The binder covers a surface of a bacterial acyl-CoA thioester hydrolase made up of the exposed edge of a β-sheet, a neighbouring helix and nearby loops. It is a 74-residue minibinder with one strand and three helices. All structures here are computed, and each outcome is a change in binding that has been predicted, never measured.

Target sequence: MTSDIRIEQFPWRAMDKIRYGDTDRQGHVNNAVFATFLETGRVEVLYNATPRLAEPDCAFVLARLMLDFRAEILWPGEVIIGTRVASVGRSSLTLAQAVFQDGRCMATAETVIVQVDAATRKSRPLSPGAVKWLTPSVETSSN

Starting binder: GGRIEFEFKSGEDVLRFADFISERFPEAAYEYEKYKKEHGEENLDLTLEKFLVFLAAFAQVNPDLRRAIEEFLQ

Folding the sequences together gives this model.
């Protein structure tokens, strides 16, 4: 018995539907659909921030991506995409995501993203504002 | 099994990888071209995560692709 990955571990949650046309010719959910599911979750953290997370002269570059496919996602139904910020480094952040169907974890992803100078492609430290957004304080003083 | 990992030293490495795979696998080439049209070519090395997730999922059902990915990244 190993501990289960549960949706409650992910503060950011998005839902998407599985369409009949999403299955490929091998009977699995289309490969592009997996990418779309993860993107839907990722956008909520990285690109909905106000102000924008990346410095004006910087951008985010992927340094590492790990994917673990645990079970096939089956039509019909829906998925829930959970996203959390697993860690924040000096110039980098790690996102952890999981795709759930019917309460079961079907796949996980871990992505290391680095802020870089857009021109030189060398790493640049995250701004204090970006760090604050990515590491929400457990501010219990107001609760 | 179902686990696959990508690690890159720079944005140029990501682009070299994408080109290497696209030259060898038509489905990857099609998806890469679509991705380039969607995001533009000037900063492509900055936005390839969706393409890599596609490759990871495709590698689950394409042993030749999985092998090519692993060989490039070793």
């Amino acid at each position: 018995m190993t501990s289960d990955i549960r949706i409650e571990q992910f503060p950011w949650r998005a839902m998407d539907k599985i369409r009949y046309g999403d299955t490929d010719r091998q009977g699995h959910v289309n490969n592009a659909v997996f990418a779309t599911f993860l993107e839907t979750g990722r956008v909520e953290v990285l690109y909905n921030a106000t102000p924008r997370l990346a410095e004006p002269d910087c951008a985010f570059v992927l340094a590492r991506l790990m994917l673990d496919f645990r079970a096939e996602i089956l039509w019909p139904g829906e998925v829930i995409i959970g996203t959390r910020v697993a860690s924040v480094g000096r110039s980098s952040l790690t996102l952890a995501q999981a795709v759930f169907q019917d309460g079961r974890c079907m796949a996980t992803a871990e992505t290391v993203i680095v802020q870089v100078d857009a021109a030189t492609r060398k790493s640049r430290p995250l701004s204090p504002g970006a760090v604050k957004w990515l590491t929400p304080s457990v501010e219990t003083s107001s609760n | 099994g179902g686990r696959i990992e990508f690690e890159f030293k720079s944005g140029e490495d990501v682009l070299r990888f994408a080109d290497f795979i696209s030259e060898r696998f038509p489905e990857a080439a099609y998806e890469y071209e679509k991705y380039k049209k969607e995001h533009g070519e000037e900063n492509l090395d900055l936005t390839l995560e969706k393409f890599l997730v596609f490759l990871a999922a495709f590698a689950q059902v394409n042993p030749d692709l999985r092998r090519a990915i692993e060989e490039f990244l070793q």

Mutations are always in the binder. Each round is compared with the best design so far, which at first is the starting binder.

## Round 1: R3I

What happens when R3I puts a branched hydrophobic side chain on the binder's strand?

Prediction: Binding is expected to stay about the same. R3 lies against target M66, and isoleucine keeps that contact while also touching target D68. Either side chain can offer methionine a nonpolar surface, which may explain the tie. The mutation is not kept.

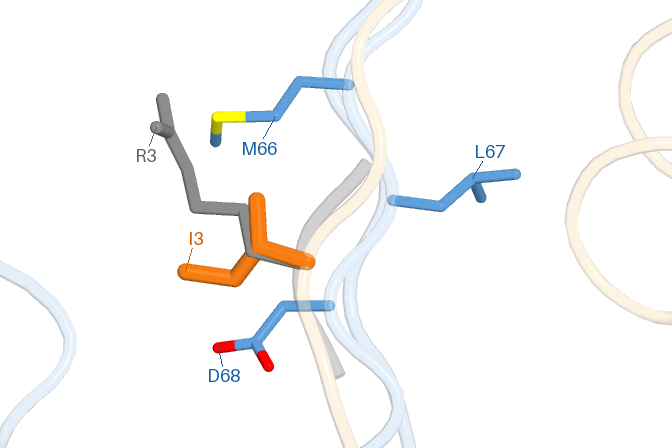
R3I beside target M66, L67 and D68, with the old side chain gray, the new one orange and target residues blue. Dashes in these pictures mark polar contacts in a single prediction; the discussion ignores those that don't recur across predictions.

## Round 2: R3Q/F8K/D45L/Q60E

How does the binder fare with R3Q/F8K/D45L/Q60E, spread over its strand and third helix?

Prediction: The result is a large predicted loss, with no reliable placement on the target. Beforehand, R3 touches target M66, F8 rests on target L62, D45 forms a salt bridge with target R121, and Q60 touches target F69. Putting a charge beside leucine or removing a salt bridge could each be costly, but the four effects cannot be separated.

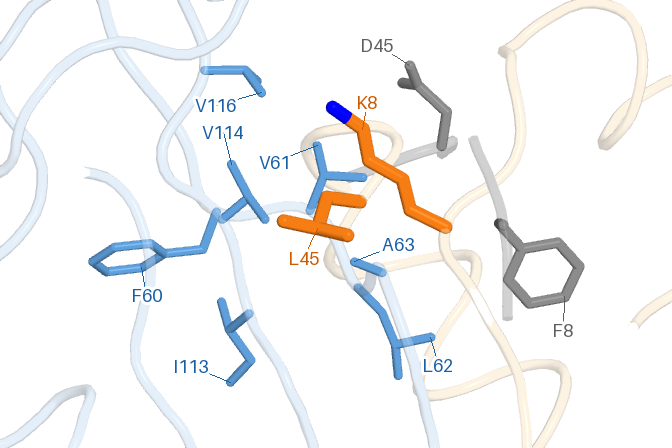
D45L and F8K overlaid on the earlier pose, near target F60, V61, L62 and A63.

## Round 3: F54I

Does F54I, which removes a ring from the third helix, make a difference?

Prediction: No real change in binding is expected. F54 touches N31 and A32 on the target helix, while isoleucine reaches only A32. The ring's extra reach appears to add little, and the starting binder stays in place.

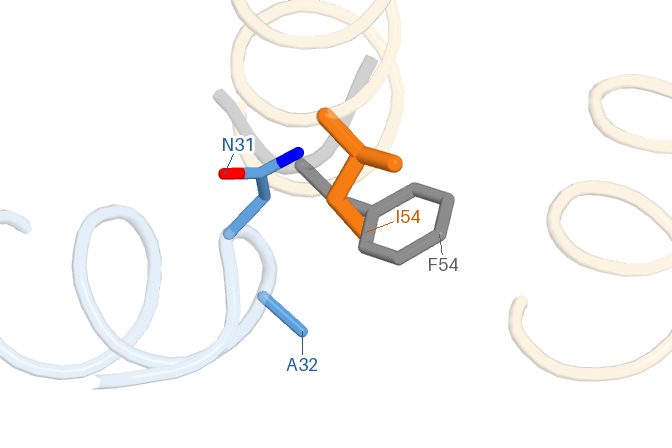
F54I beside target N31 and A32.

## Round 4: F8L/E49R

What follows from F8L/E49R, a smaller strand residue combined with a charge reversal in the third helix?

Prediction: This variant is a much poorer predicted binder. L8 keeps the backbone hydrogen bond to target A63 but loses F8's contact with target L62. E49 forms a salt bridge with target R42, whereas R49 brings a like charge close to it. Repulsion is a plausible cause, despite a new hydrogen bond to target Y47, though F8L may share responsibility.

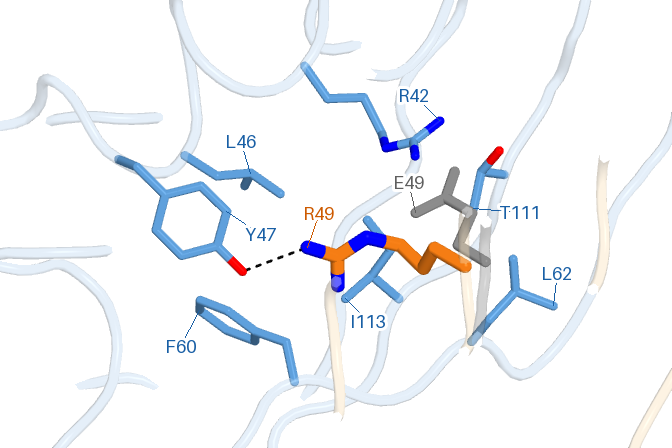
E49R among target R42, Y47 and L62.

## Round 5: E5A/L52V

What comes of shortening one strand residue and one helix residue with E5A/L52V?

Prediction: The pair gives a predicted gain and becomes the best design so far. A5 gives up E5's salt bridge with target R64 but still touches target M66. V52 leaves target L62 and only grazes L65.

The binder also shifts. Its R3 now pairs with target D68 and its I4 settles against target L67 and F69, while its D45 loses the salt bridge with target R121. The benefit may lie in this repositioning, and neither mutation can be credited alone.

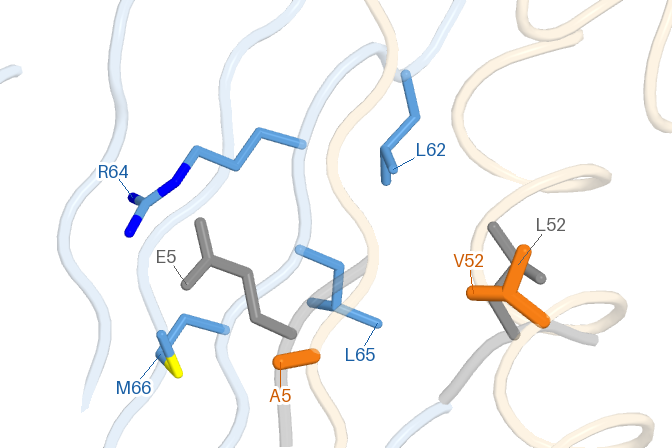
E5A and L52V near target L62, R64, L65 and M66.

## Round 6: V53I

Does the single extra carbon of V53I, in the third helix, matter?

Prediction: It is expected to help, and it is carried forward. In the shifted pose, V53 touches only target A35. Isoleucine keeps that contact and also reaches target L65 and L67. It probably fills a nonpolar space between the target's helix and its edge strand.

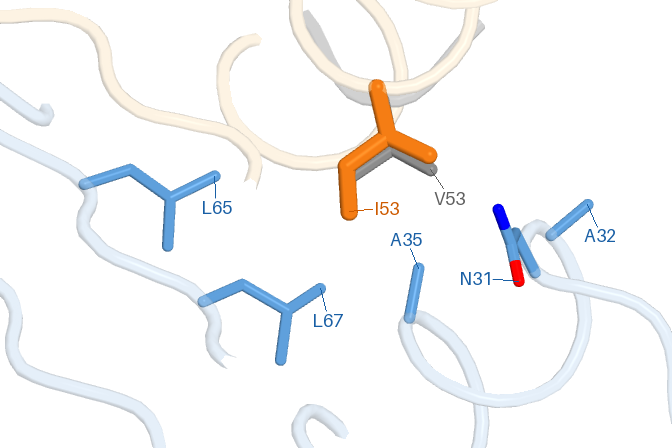
V53I with target A35, L65 and L67.

## Round 7: G2R/E33R/V52L/A56S

What is the effect of G2R/E33R/V52L/A56S, which includes a return to leucine at position 52?

Prediction: The design is predicted to bind better, and all four mutations are kept. R2 preserves glycine's backbone hydrogen bond with target F69 and adds packing against that residue. L52 rests on target L65, which valine only brushed. Positions 33 and 56 make no lasting target contact before or after. Elsewhere, binder K50 gains contact with target A35 and a hydrogen bond to T36. The added packing is a reasonable explanation, but no mutation is isolated.

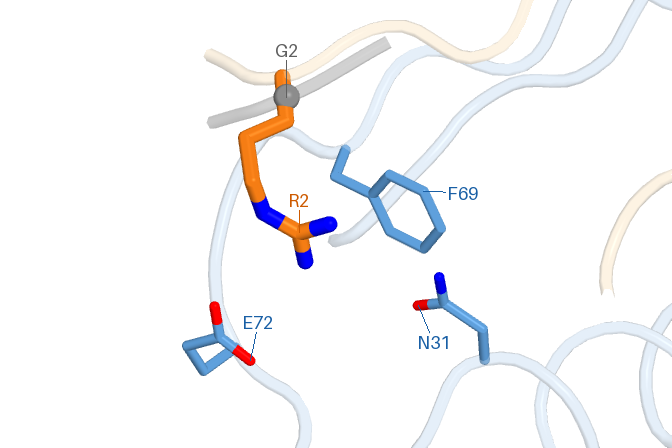
G2R near target N31, F69 and E72.

## Round 8: R2F/F8I/L52F/A57S

How does R2F/F8I/L52F/A57S do, with two rings added and one removed?

Prediction: It is expected to hurt badly, and no trustworthy complex emerges. In the best design so far, R2, F8 and L52 lie against target F69, A63 and L65 respectively, while A57 just grazes target N31. The new shapes may fit poorly along the target's strand, but without a pose the cause stays open.

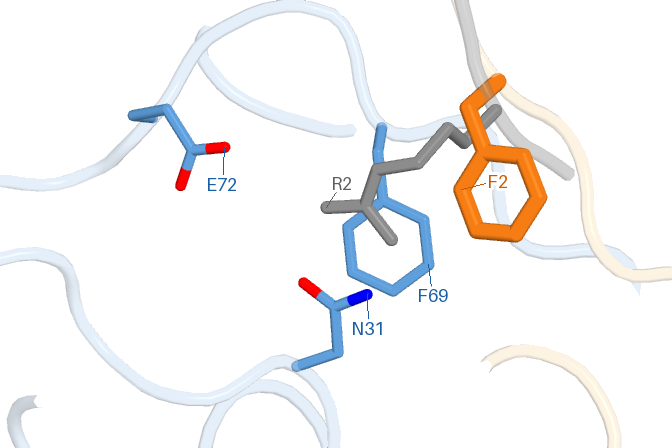
R2F near target N31, F69 and E72.

## Round 9: H39K

What does H39K, a positive charge on the second helix, bring?

Prediction: Predicted binding is essentially unchanged. Binder H39 hydrogen-bonds to target E39, and lysine replaces that bond with a salt bridge. Meanwhile binder K50 loses its contacts with target A35 and T36. One polar arrangement seems to be traded for a comparable one, and histidine stays.

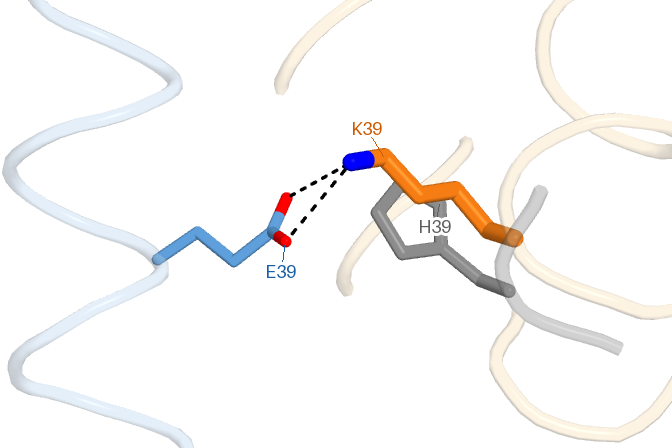
H39K beside target E39.

## Round 10: L44K/I53P

How does the third helix respond to L44K/I53P?

Prediction: A large loss is predicted, and the binder has no dependable pose. L44 normally rests on target V61 and makes a backbone hydrogen bond with target F60, while I53 touches target N31, A35, L65 and L67. Lysine brings charge to a nonpolar contact, and proline tends to break a helix. Either could be responsible.

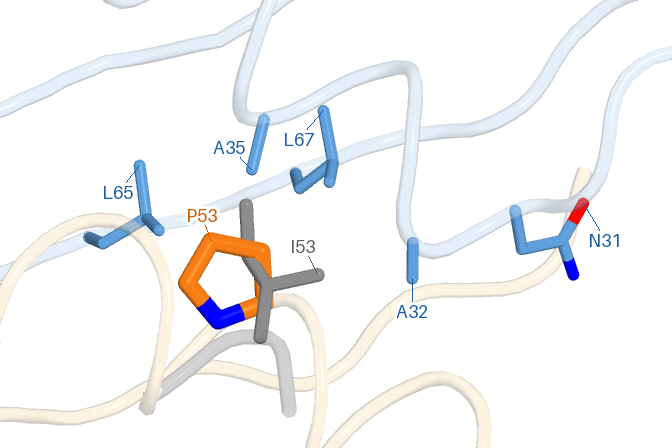
I53P with target N31, A35, L65 and L67.

## Round 11: L15F/H39V

What happens with L15F/H39V, in the first and second helices?

Prediction: The variant is predicted to bind much worse. F15 touches target V61 and R121, as leucine does, but V39 cannot make histidine's hydrogen bond to target E39. Binder E12, V14 and D19 also lose their contacts with target K122, V61 and R121 respectively. The larger ring may displace the first helix, although the lost hydrogen bond could matter too.

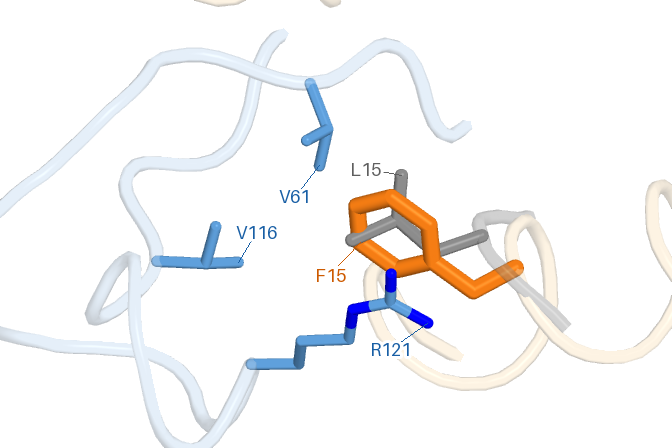
L15F among target V61, V116 and R121.

## Round 12: E49R

What does E49R do on its own?

Prediction: This one mutation brings a large predicted loss and leaves the binder's position uncertain. E49 lies against target L38 and L62 and forms a salt bridge with target R42. Arginine removes that attraction and would set two positive charges together, as seen in round 4. Both results suggest that this site wants an acid.

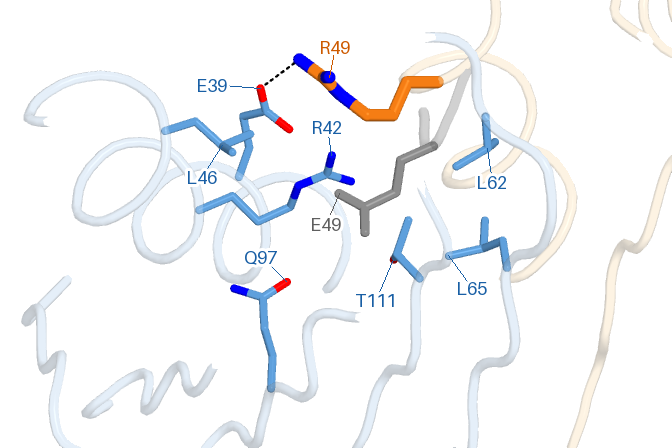
E49R near target E39, R42 and L62.

## Round 13: G1Q/D45Y/K50H/I53V

Where does G1Q/D45Y/K50H/I53V, at the N-terminus and along the third helix, leave the design?

Prediction: It is a poorer predicted binder. Q1, like glycine, hardly touches the target. D45 by now has a salt bridge with target R42 and a hydrogen bond to target Y47; tyrosine loses both, though it packs on nearby hydrophobic residues. H50 lacks lysine's bonds to target T36 and E39. V53 no longer reaches target L65 and L67, in keeping with round 6. Any of these losses may contribute.

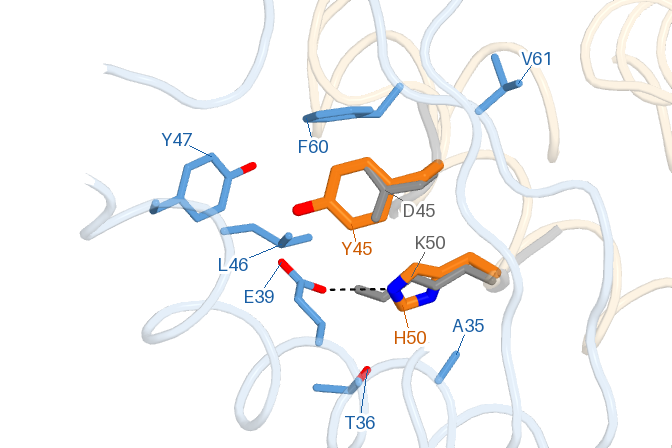
D45Y and K50H near target T36, E39, Y47 and F60.

## Round 14: A57T

Does adding a hydroxyl to the third helix with A57T change anything?

Prediction: The predicted effect is negligible. A57 only skims target N31, and threonine forms a hydrogen bond with it. However, binder K50 loses its hydrogen bond to target T36, and binder L46 loses contact with target E39. These changes may cancel, and alanine is retained.

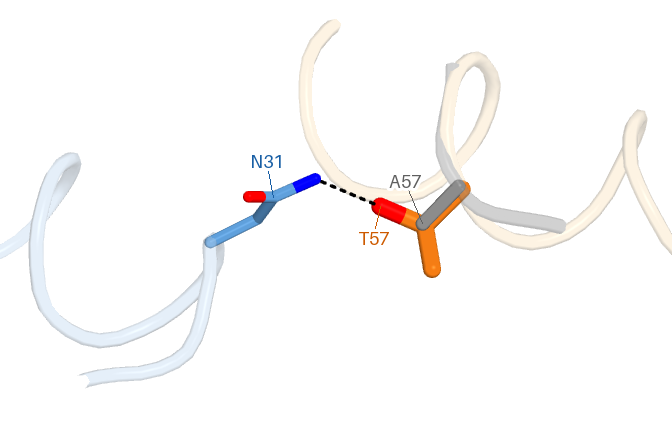
A57T beside target N31.

## Round 15: E12D/L44D

What results from placing aspartate in the first and third helices with E12D/L44D?

Prediction: The pair is expected to hurt a great deal. E12 touches target R121 and forms a salt bridge with target K122, but the shorter D12 keeps only the R121 contact. D44 loses leucine's backbone hydrogen bond with target F60 and its packing on target V61. Both parts of the binder appear to loosen their hold.

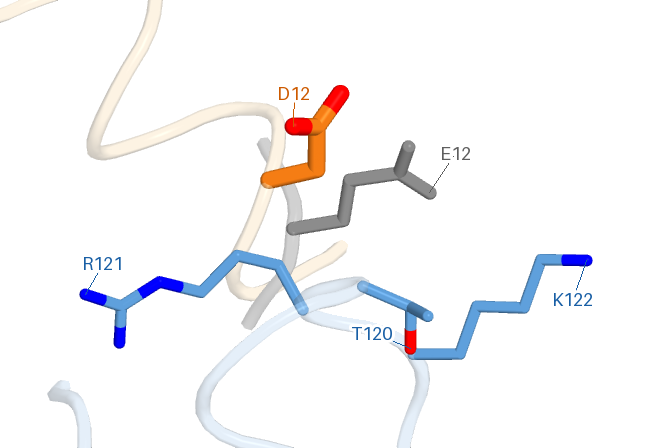
E12D near target T120, R121 and K122.

## Round 16: A5I/F6Y/E12D/L44V

How does A5I/F6Y/E12D/L44V fare, with two larger strand residues and two shorter helix residues?

Prediction: The outcome is a large predicted loss. I5 still touches target M66, and Y6 keeps the backbone hydrogen bond with target L65. D12 again misses target K122, and V44 makes only glancing contact with target F60 and V61. Since valine is nonpolar, position 44 may need leucine's shape as well as its hydrophobicity, though the other mutations cloud the comparison.

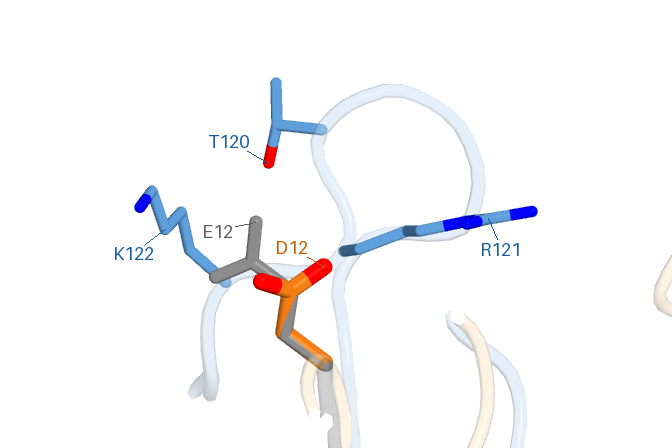
E12D with target T120, R121 and K122.

## Round 17: R3H/F6E/E7Q/F8V

What if much of the strand is rewritten with R3H/F6E/E7Q/F8V?

Prediction: Binding is predicted to be far worse, with no convincing pose. The mutations remove the charged side chains of R3 and E7, which pair with target D68 and R64. They also replace F6 and F8, whose backbones bond to target L65 and A63. Those rings may help hold the strand in shape, but the individual costs are unknown.

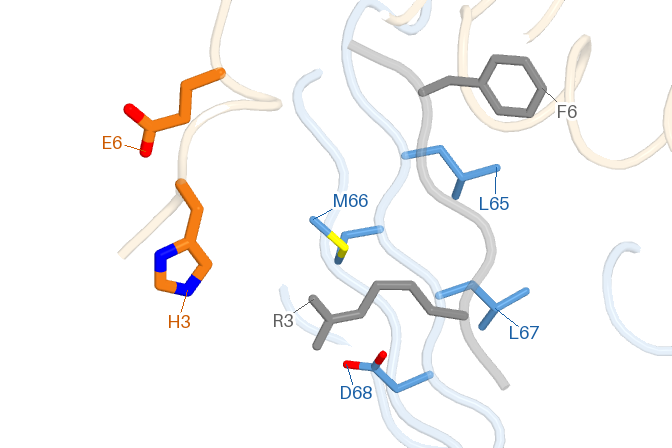
R3H and F6E overlaid on the earlier pose, along target L65, M66, L67 and D68.

## Round 18: E12D

What is the effect of E12D alone?

Prediction: It is predicted to bind worse. Aspartate keeps the charge and the contact with target R121, but is apparently too short to pair with target K122. Binder K50 also loses its hydrogen bond to target T36. The loss is smaller than in rounds 15 and 16, so the accompanying mutations there, L44D most directly, probably add to the cost.

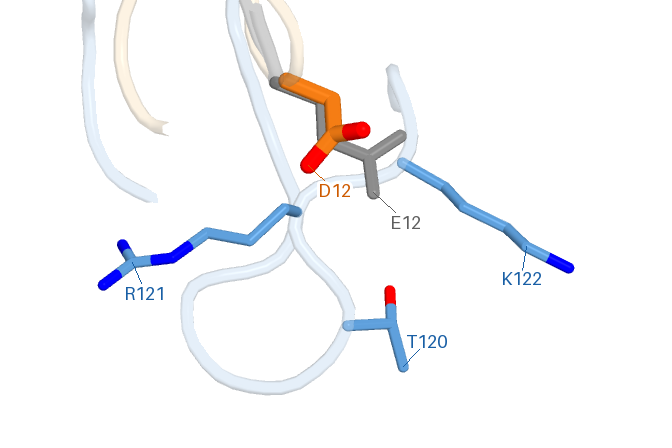
E12D beside target T120, R121 and K122.

## Round 19: F8V/V14Y

What comes of F8V/V14Y, which takes a ring off the strand and puts one on the first helix?

Prediction: This is a far poorer predicted binder, and it cannot be placed reliably. F8 normally lies against target A63, and V14 against target V61. Valine could leave a gap and tyrosine could crowd its neighbours, but neither is tested alone.

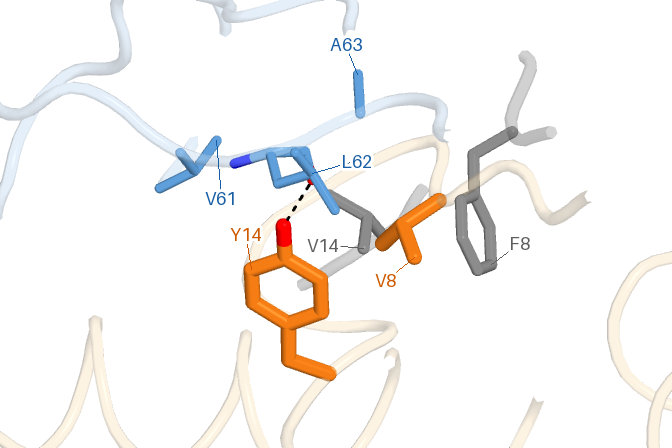
F8V and V14Y near target V61, L62 and A63.

## What the target wants

The best design overall comes from round 7. It differs from the start by G2R/E5A/E33R/V53I/A56S and is predicted to bind much better, with a confidently modelled interface.

Final binder: GRRIAFEFKSGEDVLRFADFISERFPEAAYEYRKYKKEHGEENLDLTLEKFLIFLSAFAQVNPDLRRAIEEFLQ

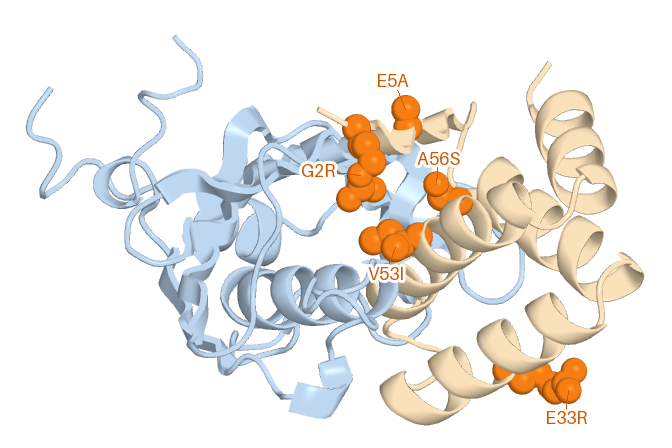
The final complex, with the target pale blue, the binder pale orange and side chains that differ from the start as orange spheres.

The predictions favor a binder strand that extends the target's sheet, with positions 2, 4, 6 and 8 making backbone hydrogen bonds to target F69, L67, L65 and A63. Phenylalanine is the safest choice at binder position 8: every variant replacing it is a large predicted loss, although each carries other mutations.

They also favor well-fitted aliphatic side chains. Binder I53 reaches between target A35, L65 and L67, with L52 alongside, while binder V14, L15 and L44 gather around target V61.

Around this packing, the preferred charges complement the target's. Binder E49 and D45 face target R42, binder K50 faces target E39, and binder position 12 needs glutamate's length to reach target K122. Binder positions 3, 39, 54 and 57 each tolerate the one substitution tried there alone, without a predicted gain.

The clearest things to avoid in the binder are arginine at 49 and a shorter acid at 12. On weaker evidence from combined mutations, the predictions also disfavor short or charged residues at 44, proline at 53 and bulky rings at 14 or 15.